# Designing an antibody Fv against a YolD-like protein

The target is a YolD-like family protein from *Paenibacillus macquariensis*.

Target sequence: MNAVPKPSGKKSTVSRPKRDDFELEELAEKIGEAKESSKRLRFVVWRNNDLIEGIVTELEPATQRVHIQTRDNGLLKILFIDILRADNIE

Starting Fv, with heavy and light chains each numbered sequentially: VH: EVQLVESGGGLVQPGGSLRLSCAASGFNLKTKFIHWVRQAPGKGLEWVGWIYLPWRLSNYADSVKGRFTISADTSKNTAYLQMNSLRAEDTAVYYCARQDFVVDDGNELYLYLGYWGQGTLVTVSS VL: DIQMTQSPSSLSASVGDRVTITCRASQDIYSNLAWYQQKPGKAPKLLIYSASTLQSGVPSRFSGSGSGTDFTLTISSLQPEDFATYYCQQSLTNSWTFGQGTKVEIK

Here is the predicted structure of the unmutated complex.
């Protein structure tokens, strides 16, 4: 079972980007819909310079983690609030 | 300001049903986990369950699983607890509560119930 | 399920006393612990989250410590308004559990 990926190896002195409840709700809904449809998404993750592409396989409510099956990096478990954006892939 | 107000408590016979309401104000109910917690007279707190609408997920304590259902009407900003097949041991004050969180510098998530309603009493008695 | 066991179940103390309440989890919960205060006829109120972080507006005489399985709530100088029942609660799993509660009475 993969843990949440480690940050890039340095601690940010900048706070996580602010998002209001509406923005977070829209992101949560998009991720929930993608899980139901097995749709691949491209994720921008706070403190991660690499884009993450994959299929949402599980949503873990107790830890608020999104499980993303990637082609190259295996199964990732990303904290929902660290996901800054989720984009469709054609 | 964030507020939660429970209603719908009352007296019901064993085997009966009752629906409780949790009206939320000051935040969008759809954006947060909503919990139900109960307290039997003279006893401690017992977690009942939660719902998280964006992911269409819920979970329940074993003592109520299969008998209780948490739902919501987002147009009314209200959560519900449907209680079926009620038993004497379900007699309690029922609270709804909003889950809040913090993430520390180590990227660890900490969850807690930051806002509670006043509670509504359910009495199951023949 | 994770069992949360509080000790003692009740205590009596004088104004000004240092009061200590313990909470033990049946397995490692790391720091996924909150403390609540409940006065008669009222809803619980959050005091401490993350085992040791004081909630805004809570008097500094309250403090929390511990990690893993053993946790402590301390009231450094008990005040008359601290008469209440105190609960610990774990949030590590999808099924939350509370301790049985500790009733604090003022002598």
């Amino acid at each position: 079972m993969n843990a949440v990926p480690k940050p890039s190896g340095k601690k940010s002195t900048v706070s996580r980007p602010k998002r209001d409840d509406f923005e977070l709700e829209e992101l949560a809904e998009k991720i929930g819909e993608a899980k139901e449809s097995s749709k691949r998404l491209r994720f921008v993750v706070w403190r991660n310079n690499d884009l993450i592409e994959g299929i949402v396989t599980e949503l873990e409510p107790a830890t608020q983690r999104v499980h993303i099956q990637t082609r190259d990096n295996g199964l990732l478990k990303i904290l929902f609030i660290d996901i800054l954006r989720a984009d469709n892939i054609e | 300001e964030v507020q939660l107000v429970e209603s719908g408590g009352g007296l019901v016979q064993p085997g009966g049903s009752l629906r409780l309401s949790c009206a939320a104000s000051g935040f969008n109910l759809k954006t947060k986990f909503i919990h139900w917690v109960r307290q039997a007279p003279g006893k401690g707190l017992e977690w009942v369950g939660w719902i998280y609408l964006p992911w269409r997920l819920s979970n329940y304590a074993d003592s109520v699983k299969g008998r209780f259902t948490i739902s919501a009407d987002t147009s009314k900003n209200t959560a519900y607890l449907q209680m079926n097949s009620l038993r004497a041991e379900d007699t309690a004050v029922y609270y709804c509560a909003r889950q809040d969180f913090v993430v520390d510098d180590g990227n660890e998530l900490y969850l807690y119930l930051g806002y509670w309603g006043q509670g509504t009493l359910v009495t199951v008695s023949s | 399920d994770i069992q949360m066991t509080q000790s003692p179940s009740s205590l009596s103390a004088s104004v000004g006393d240092r009061v200590t309440i313990t909470c033990r989890a049946s397995q490692d919960i790391y720091s996924n612990l909150a403390w609540y205060q409940q006065k008669p006829g009222k809803a619980p109120k959050l005091l401490i989250y993350s085992a040791s972080t004081l909630q805004s507006g809570v008097p500094s005489r309250f403090s929390g410590s511990g990690s893993g399985t053993d946790f402590t709530l301390t009231i450094s100088s008990l005040q008359p308004e601290d008469f209440a029942t105190y609960y610990c609660q774990q949030s590590l799993t999808n099924s939350w559990t509370f301790g049985q509660g500790t009733k604090v009475e003022i002598k």

All structures and binding effects described here are computed, not measured.

## Design 1

What happens with heavy T31V, heavy W55D and light N94D?

Result: Predicted affinity falls sharply, and no reliable pose emerges. In the starting design, heavy Thr31 rests on target Asp21 and Glu25, and light Asn94 hydrogen-bonds to the target's Ala62 backbone. Heavy Trp55, in CDR-H2, hydrogen-bonds to the target's Ala28 backbone and packs against Ala28, Leu59, Gln64, Val66 and Phe80. A small, charged aspartate probably cannot fill that largely hydrophobic site.

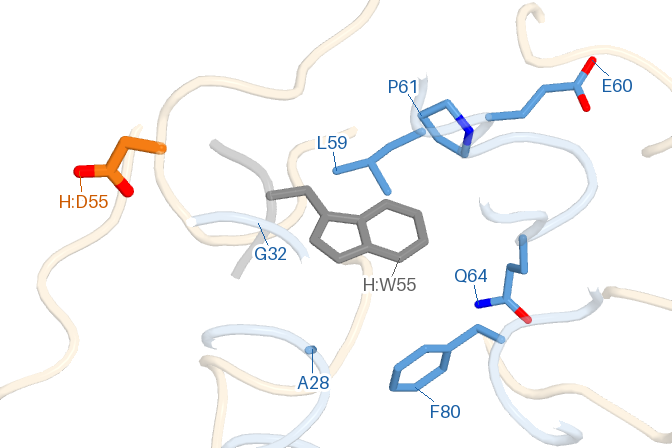
Heavy W55D laid onto the earlier pose near target Ala28, Leu59 and Phe80, with the old side chain gray, the new one orange and target residues blue. The close-ups each come from a single predicted structure, whose polar contacts are dashed; the discussion ignores those that don't recur across predictions.

## Design 2

How do heavy P54K, F101Y and D105Y fare?

Result: The design scores far below the start. Heavy Pro54 sits against helical Ala28 of the target, heavy Phe101 packs on target Ile81, and heavy Asp105 grazes target Lys11. Removing proline may loosen CDR-H2, but the variant's placement is too uncertain to tell.

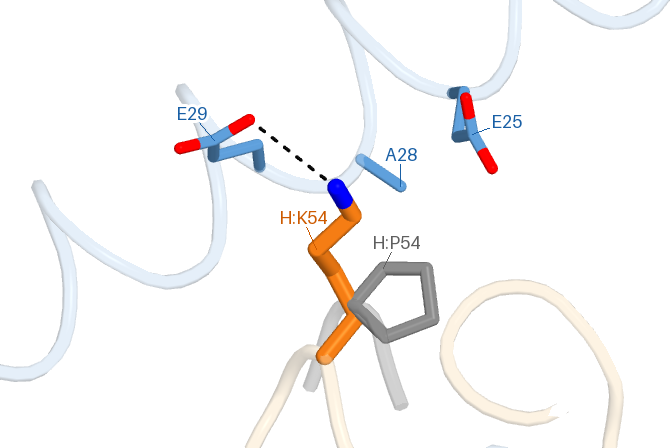
Heavy P54K beside target Glu25, Ala28 and Glu29.

## Design 3

What follows from heavy L57F, Q99H and F101L?

Result: The set is computed to be strongly unfavorable, with no dependable pose. Originally, heavy Leu57 lies on target Pro61, heavy Gln99 skims target Gln64, and heavy Phe101 meets target Ile81. Positions 57 and 101 stay hydrophobic, so shape may matter as well as polarity.

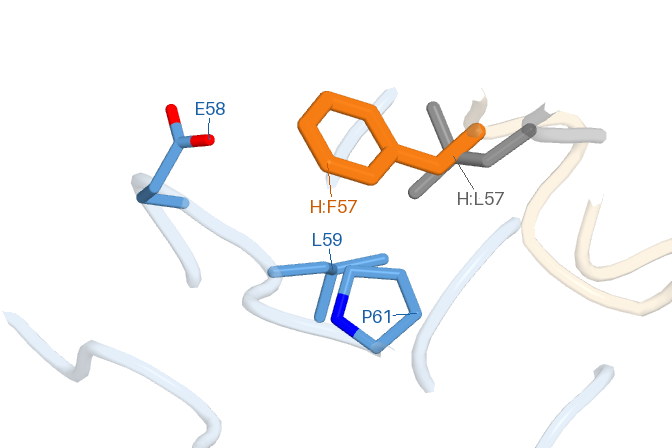
Heavy L57F near target Glu58, Leu59 and Pro61.

## Design 4

What do heavy Q99N and V103L do in CDR-H3?

Result: This is expected to be a much weaker binder. Heavy Gln99, marginally touching target Gln64, loses a methylene group, while heavy Val103, packed on target Arg16, gains one. The complex can no longer be modelled with confidence, which the old contacts do not explain.

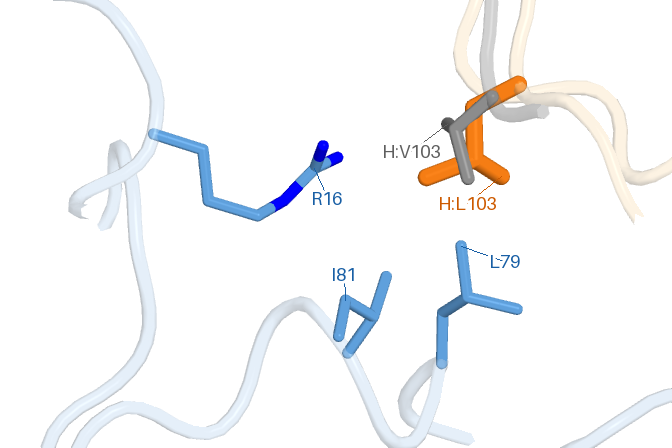
Heavy V103L with target Arg16, Leu79 and Ile81.

## Design 5

Where do heavy K32A, P54E and L111I lead?

Result: The calculation strongly disfavors them and settles on no pose. Heavy Lys32 had brushed target Asp21, and heavy Leu111 had brushed target Ala62 and Gln64. Losing lysine while putting glutamate at heavy 54, next to target Ala28, makes the binder more negative. The target's acidic helix may repel it.

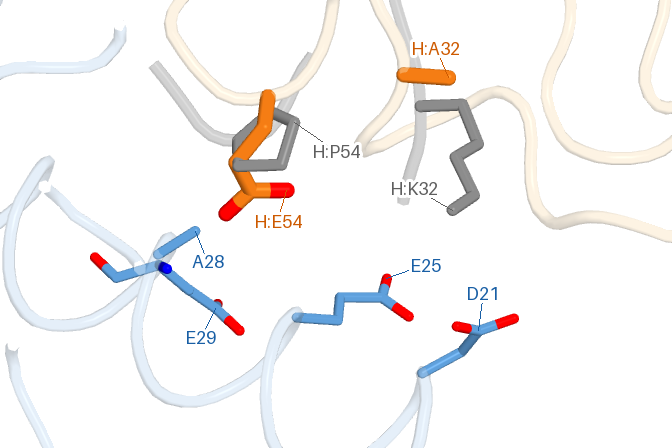
Heavy P54E and K32A alongside target Asp21, Glu25, Ala28 and Glu29.

## Design 6

What is the effect of heavy Y52D and L57Q in CDR-H2?

Result: Predicted affinity drops steeply, and the binding geometry is uncertain. Heavy Tyr52 lightly touches target Ala28 and Phe80, while heavy Leu57 covers target Pro61. Both replacements are more polar, plausibly a poor match for these nonpolar partners.

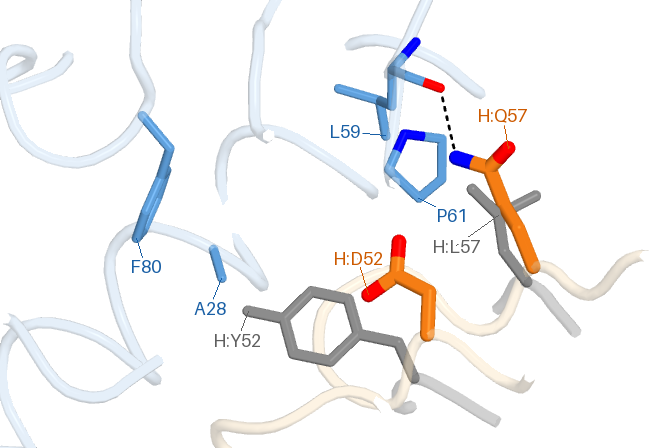
Heavy L57Q and Y52D near target Ala28, Leu59, Pro61 and Phe80.

## Design 7

How does the Fv respond to heavy K30R and P54R?

Result: It scores far below the start, without a trustworthy pose. Heavy Lys30, in CDR-H1, forms salt bridges with target Glu25 and Glu29, and arginine retains its charge. Added positive charge at heavy 54 might seem to suit this helix, but perhaps proline's compact fit against target Ala28 matters more.

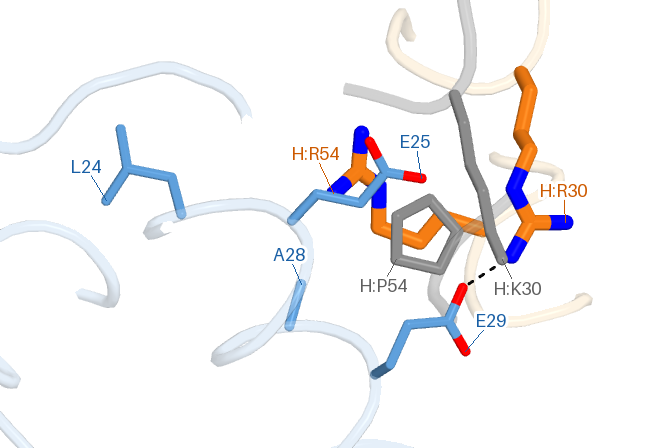
Heavy P54R and K30R beside target Glu25, Ala28 and Glu29.

## Design 8

What about heavy P54K and W55V with light S91M?

Result: The combination is computed to be highly unfavorable and cannot be placed reliably. Light Ser91 only grazes target Ala62, whereas heavy Pro54 and Trp55 both press on target Ala28. Valine is hydrophobic, but it lacks tryptophan's reach and its hydrogen-bonding ring NH, a likely cost.

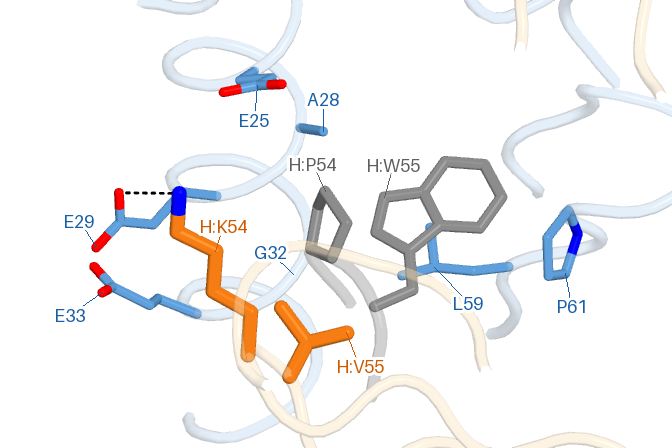
Heavy W55V and P54K near target Ala28, Glu29, Leu59 and Pro61.

## Design 9

What comes of heavy L53R and R56P?

Result: Much weaker binding is expected, and the pose is unresolved. Heavy Arg56 had formed salt bridges with target Glu29 and Glu36. Proline cannot make these and may distort CDR-H2. The new arginine at heavy 53, where leucine skimmed target Glu29, apparently does not compensate.

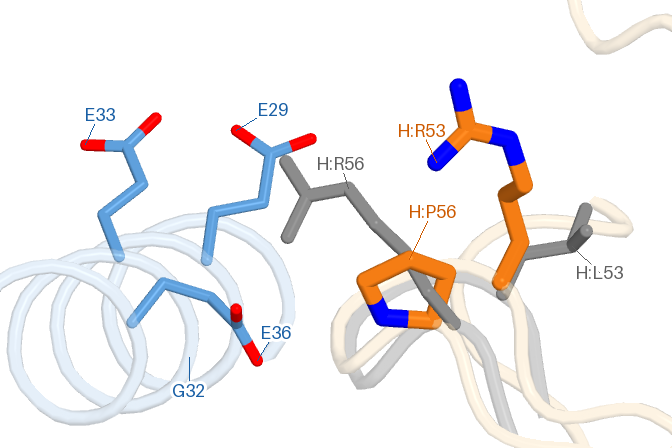
Heavy R56P and L53R with target Glu29, Glu33 and Glu36.

## Design 10

How do heavy Y52F, heavy V103T and light S91A compare with the start?

Result: They score far below it and yield no convincing pose. Hydroxyl groups disappear from heavy 52, near target Ala28 and Phe80, and from light 91, near target Ala62. Another appears at heavy 103, which had packed on target Arg16. These contacts offer no clear reason for so large a loss.

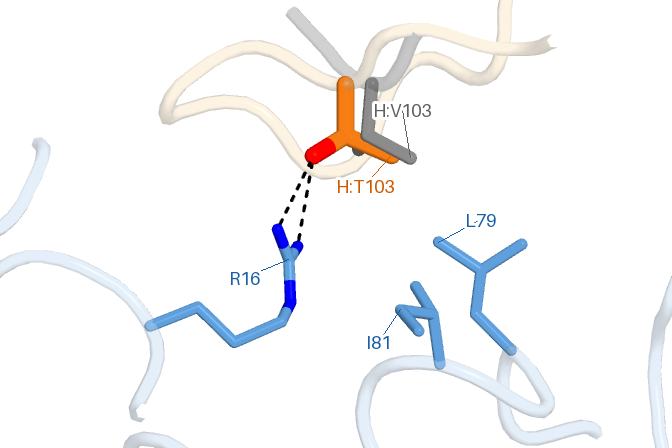
Heavy V103T among target Arg16, Leu79 and Ile81.

## Design 11

What happens with heavy R56K, heavy L109G and light T93S?

Result: Predicted affinity falls a long way, with no secure placement. Heavy Leu109 packs on target Thr63, Gln64 and Leu79, and glycine removes that side chain while making CDR-H3 more flexible. Lysine at heavy 56 may also span target Glu29 and Glu36 less well than arginine. Light Thr93 had only brushed target Ala62.

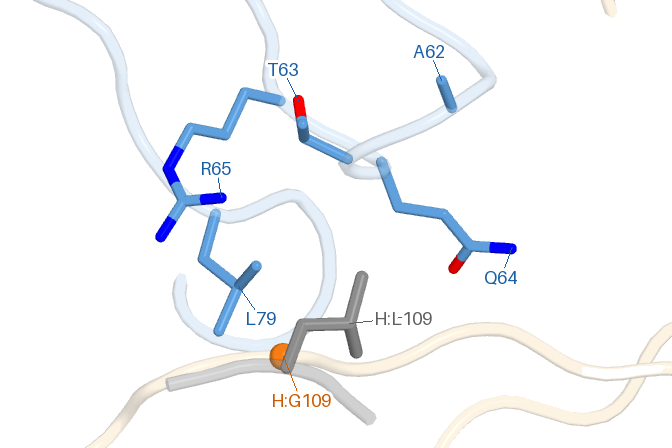
Heavy L109G near target Thr63, Gln64 and Leu79.

## Design 12

What do heavy P54L, heavy N107P and light N94D produce?

Result: The calculation disfavors the design, and its pose is doubtful. Heavy Asn107 hydrogen-bonds to target Asp82, which proline's side chain cannot do. The changes also affect the residues facing target Ala28 (heavy 54) and Ala62 (light 94), so the cause remains open.

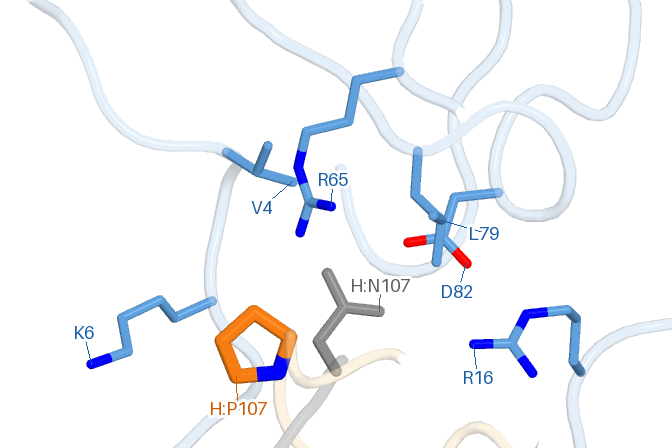
Heavy N107P with target Arg16, Arg65 and Asp82.

## Design 13

What is the outcome of heavy F101Q with light N94D?

Result: Predicted affinity rises, and both changes carry forward into the best design so far. Heavy 101 trades packing on target Ile81 for a hydrogen bond to target Gln64. In CDR-L3, Asp94 keeps the hydrogen bond to the target's Ala62 backbone, and its packing shifts from Ala62 to Pro61.

N94D also appeared in designs 1 and 12, so their losses probably involved its companions. Neither change here is tested alone.

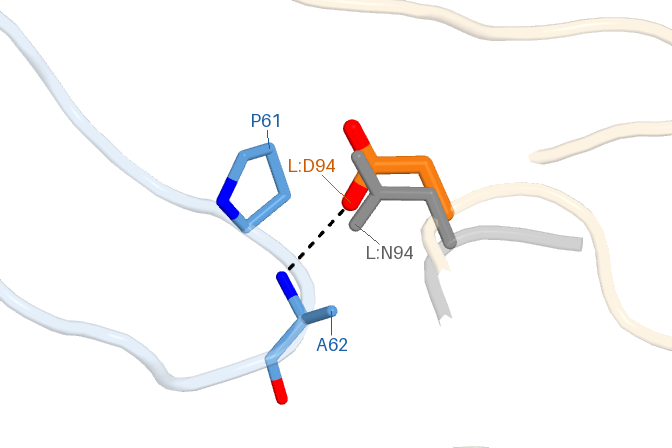
Light N94D beside target Pro61 and Ala62.

## Design 14

What do heavy D105Y and light L92S do to the best design so far?

Result: Predicted affinity is essentially unchanged, and neither is kept. Heavy Asp105 has no stable partner, and tyrosine merely brushes target Val14, Ser15 and Arg47. Light 92 grazes target Ala62 before and after, while heavy Lys30 loses its salt bridge to target Glu25. Both changed positions appear peripheral.

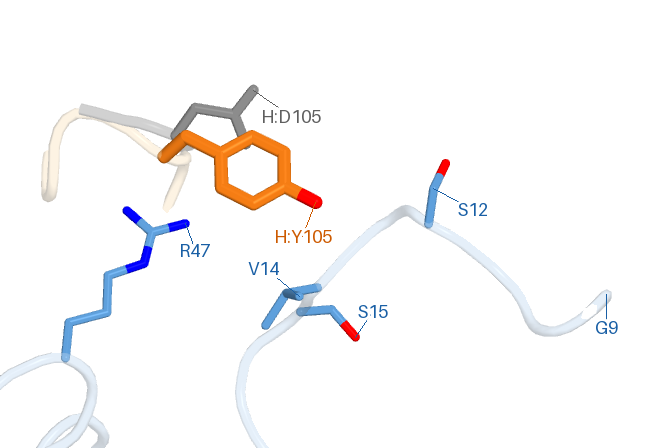
Heavy D105Y near target Val14, Ser15 and Arg47.

## Design 15

How do heavy N107T, heavy L109T and light L92P fare?

Result: They are computed to be favorable, and all carry forward. Heavy 107 gives up hydrogen bonds to target Arg16 and Asp82 but retains its backbone bond to target Arg65. Heavy Thr109 still packs on target Gln64, though no longer on Thr63, and light Pro92 stays at the fringe of target Ala62.

Elsewhere, heavy Lys32 gains a salt bridge to target Asp21, and heavy Arg56 gains packing and a salt bridge with target Glu33. These may outweigh the losses, which include heavy Gln101's hydrogen bond to target Gln64 and heavy Val103's packing on target Leu79.

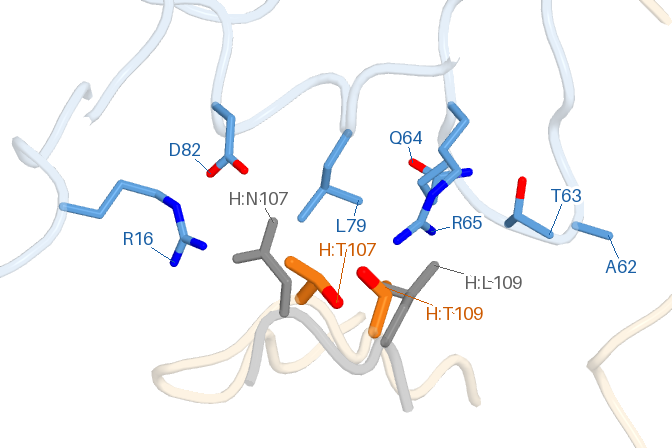
Heavy N107T and L109T with target Arg16, Gln64, Arg65 and Asp82.

## Design 16

What follows from heavy Q101Y and T107N?

Result: The design scores far below the best so far. Heavy Tyr101 packs on target Gln64, which glutamine only brushed, and heavy Asn107 keeps the backbone bond to target Arg65. Heavy Val103 shifts from target Ile81 to Leu79, and heavy Leu111 settles on target Ala62.

However, heavy Lys32 loses its salt bridge to target Asp21, and heavy Arg56 stops packing on target Glu33. Local gains may come at the expense of the fit against the helix.

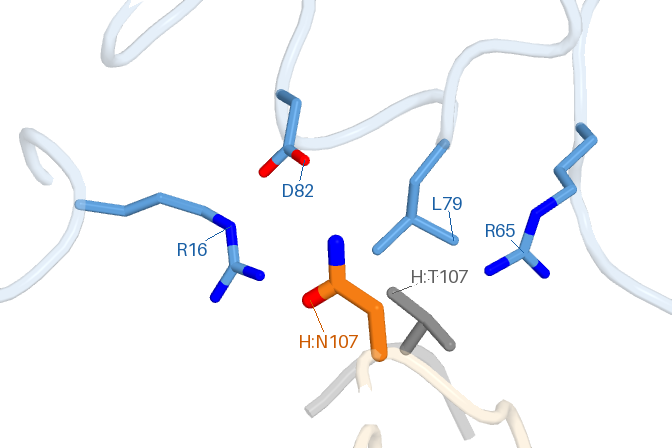
Heavy T107N near target Arg16, Arg65 and Asp82.

## Design 17

What about heavy K30Y with light S91L?

Result: A much weaker binder is expected, and no reliable pose is found. Tyrosine cannot reproduce heavy Lys30's salt bridges to target Glu25 and Glu29. Leucine may also crowd light 91, where serine just reached target Ala62. Either could contribute.

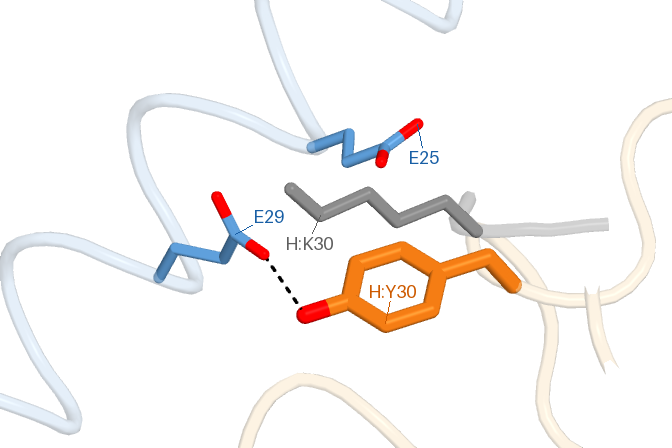
Heavy K30Y facing target Glu25 and Glu29.

## Design 18

What is the effect of heavy N28L in CDR-H1 and light S31K in CDR-L1?

Result: The calculation favors the pair, and both are kept. Neither original residue holds a steady contact. Heavy Leu28 now brushes target Phe22, a suitable nonpolar partner, while light Lys31 still has no lasting partner.

Heavy Pro54, Gln101 and Leu111 gain packing on target Glu25, Gln64 and Ala62, respectively, as heavy Val103 leaves target Ile81. The benefit may therefore be indirect.

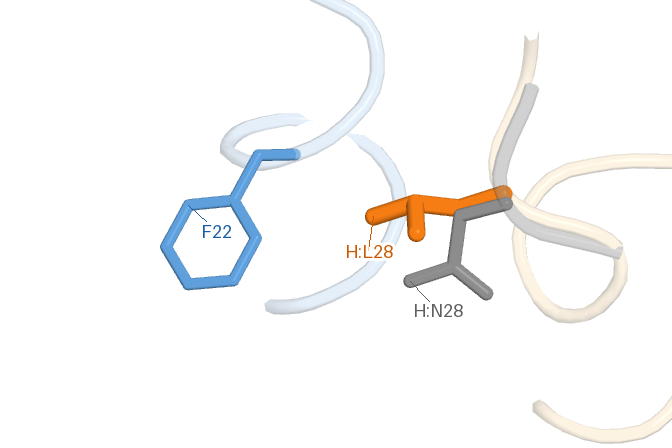
Heavy N28L beside target Phe22.

## The best design overall

Design 18 scores far above the start, and its interface is predicted with confidence. It carries heavy N28L, F101Q, N107T and L109T, with light S31K, L92P and N94D.

Final sequence: VH: EVQLVESGGGLVQPGGSLRLSCAASGFLLKTKFIHWVRQAPGKGLEWVGWIYLPWRLSNYADSVKGRFTISADTSKNTAYLQMNSLRAEDTAVYYCARQDQVVDDGTETYLYLGYWGQGTLVTVSS VL: DIQMTQSPSSLSASVGDRVTITCRASQDIYKNLAWYQQKPGKAPKLLIYSASTLQSGVPSRFSGSGSGTDFTLTISSLQPEDFATYYCQQSPTDSWTFGQGTKVEIK

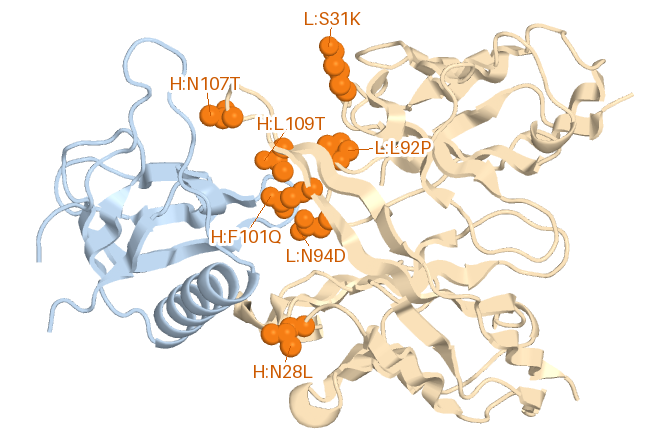
The final complex, with the target pale blue, the binder pale orange and side chains that differ from the start as orange spheres.

## What this target wants from a binder

Changes always came in groups, so these preferences are inferences.

Along the target's acidic helix, the predictions favor positive side chains at particular positions. Heavy Lys32 pairs with target Asp21, and heavy Arg56 with target Glu29, Glu33 and Glu36. Heavy Lys30 and Thr31 pack on target Glu25, although Lys30's salt bridges are absent from the final model.

For the nonpolar surface, they favor compact heavy Pro54 against target Ala28, and large aromatic heavy Trp55 across target Ala28, Leu59 and Phe80. Hydrophobic heavy Phe33, Trp50 and Leu57 surround target Pro61, while heavy Val103 meets target Leu79.

Around target residues 62 to 65, the predictions favor mostly polar side chains of modest size. Heavy Gln101 and Thr109 pack on target Gln64, heavy Thr107 hydrogen-bonds to target Arg65, and light Asp94 hydrogen-bonds to the target's Ala62 backbone. Heavy Leu111 adds nonpolar packing there.

The predictions argue against replacing heavy Pro54, shrinking heavy Trp55, removing positive charge from the helix-facing residues, or putting tyrosine at heavy 101. Every design that altered CDR-H2 scored lower, while the predicted gains came from changes in the surrounding loops.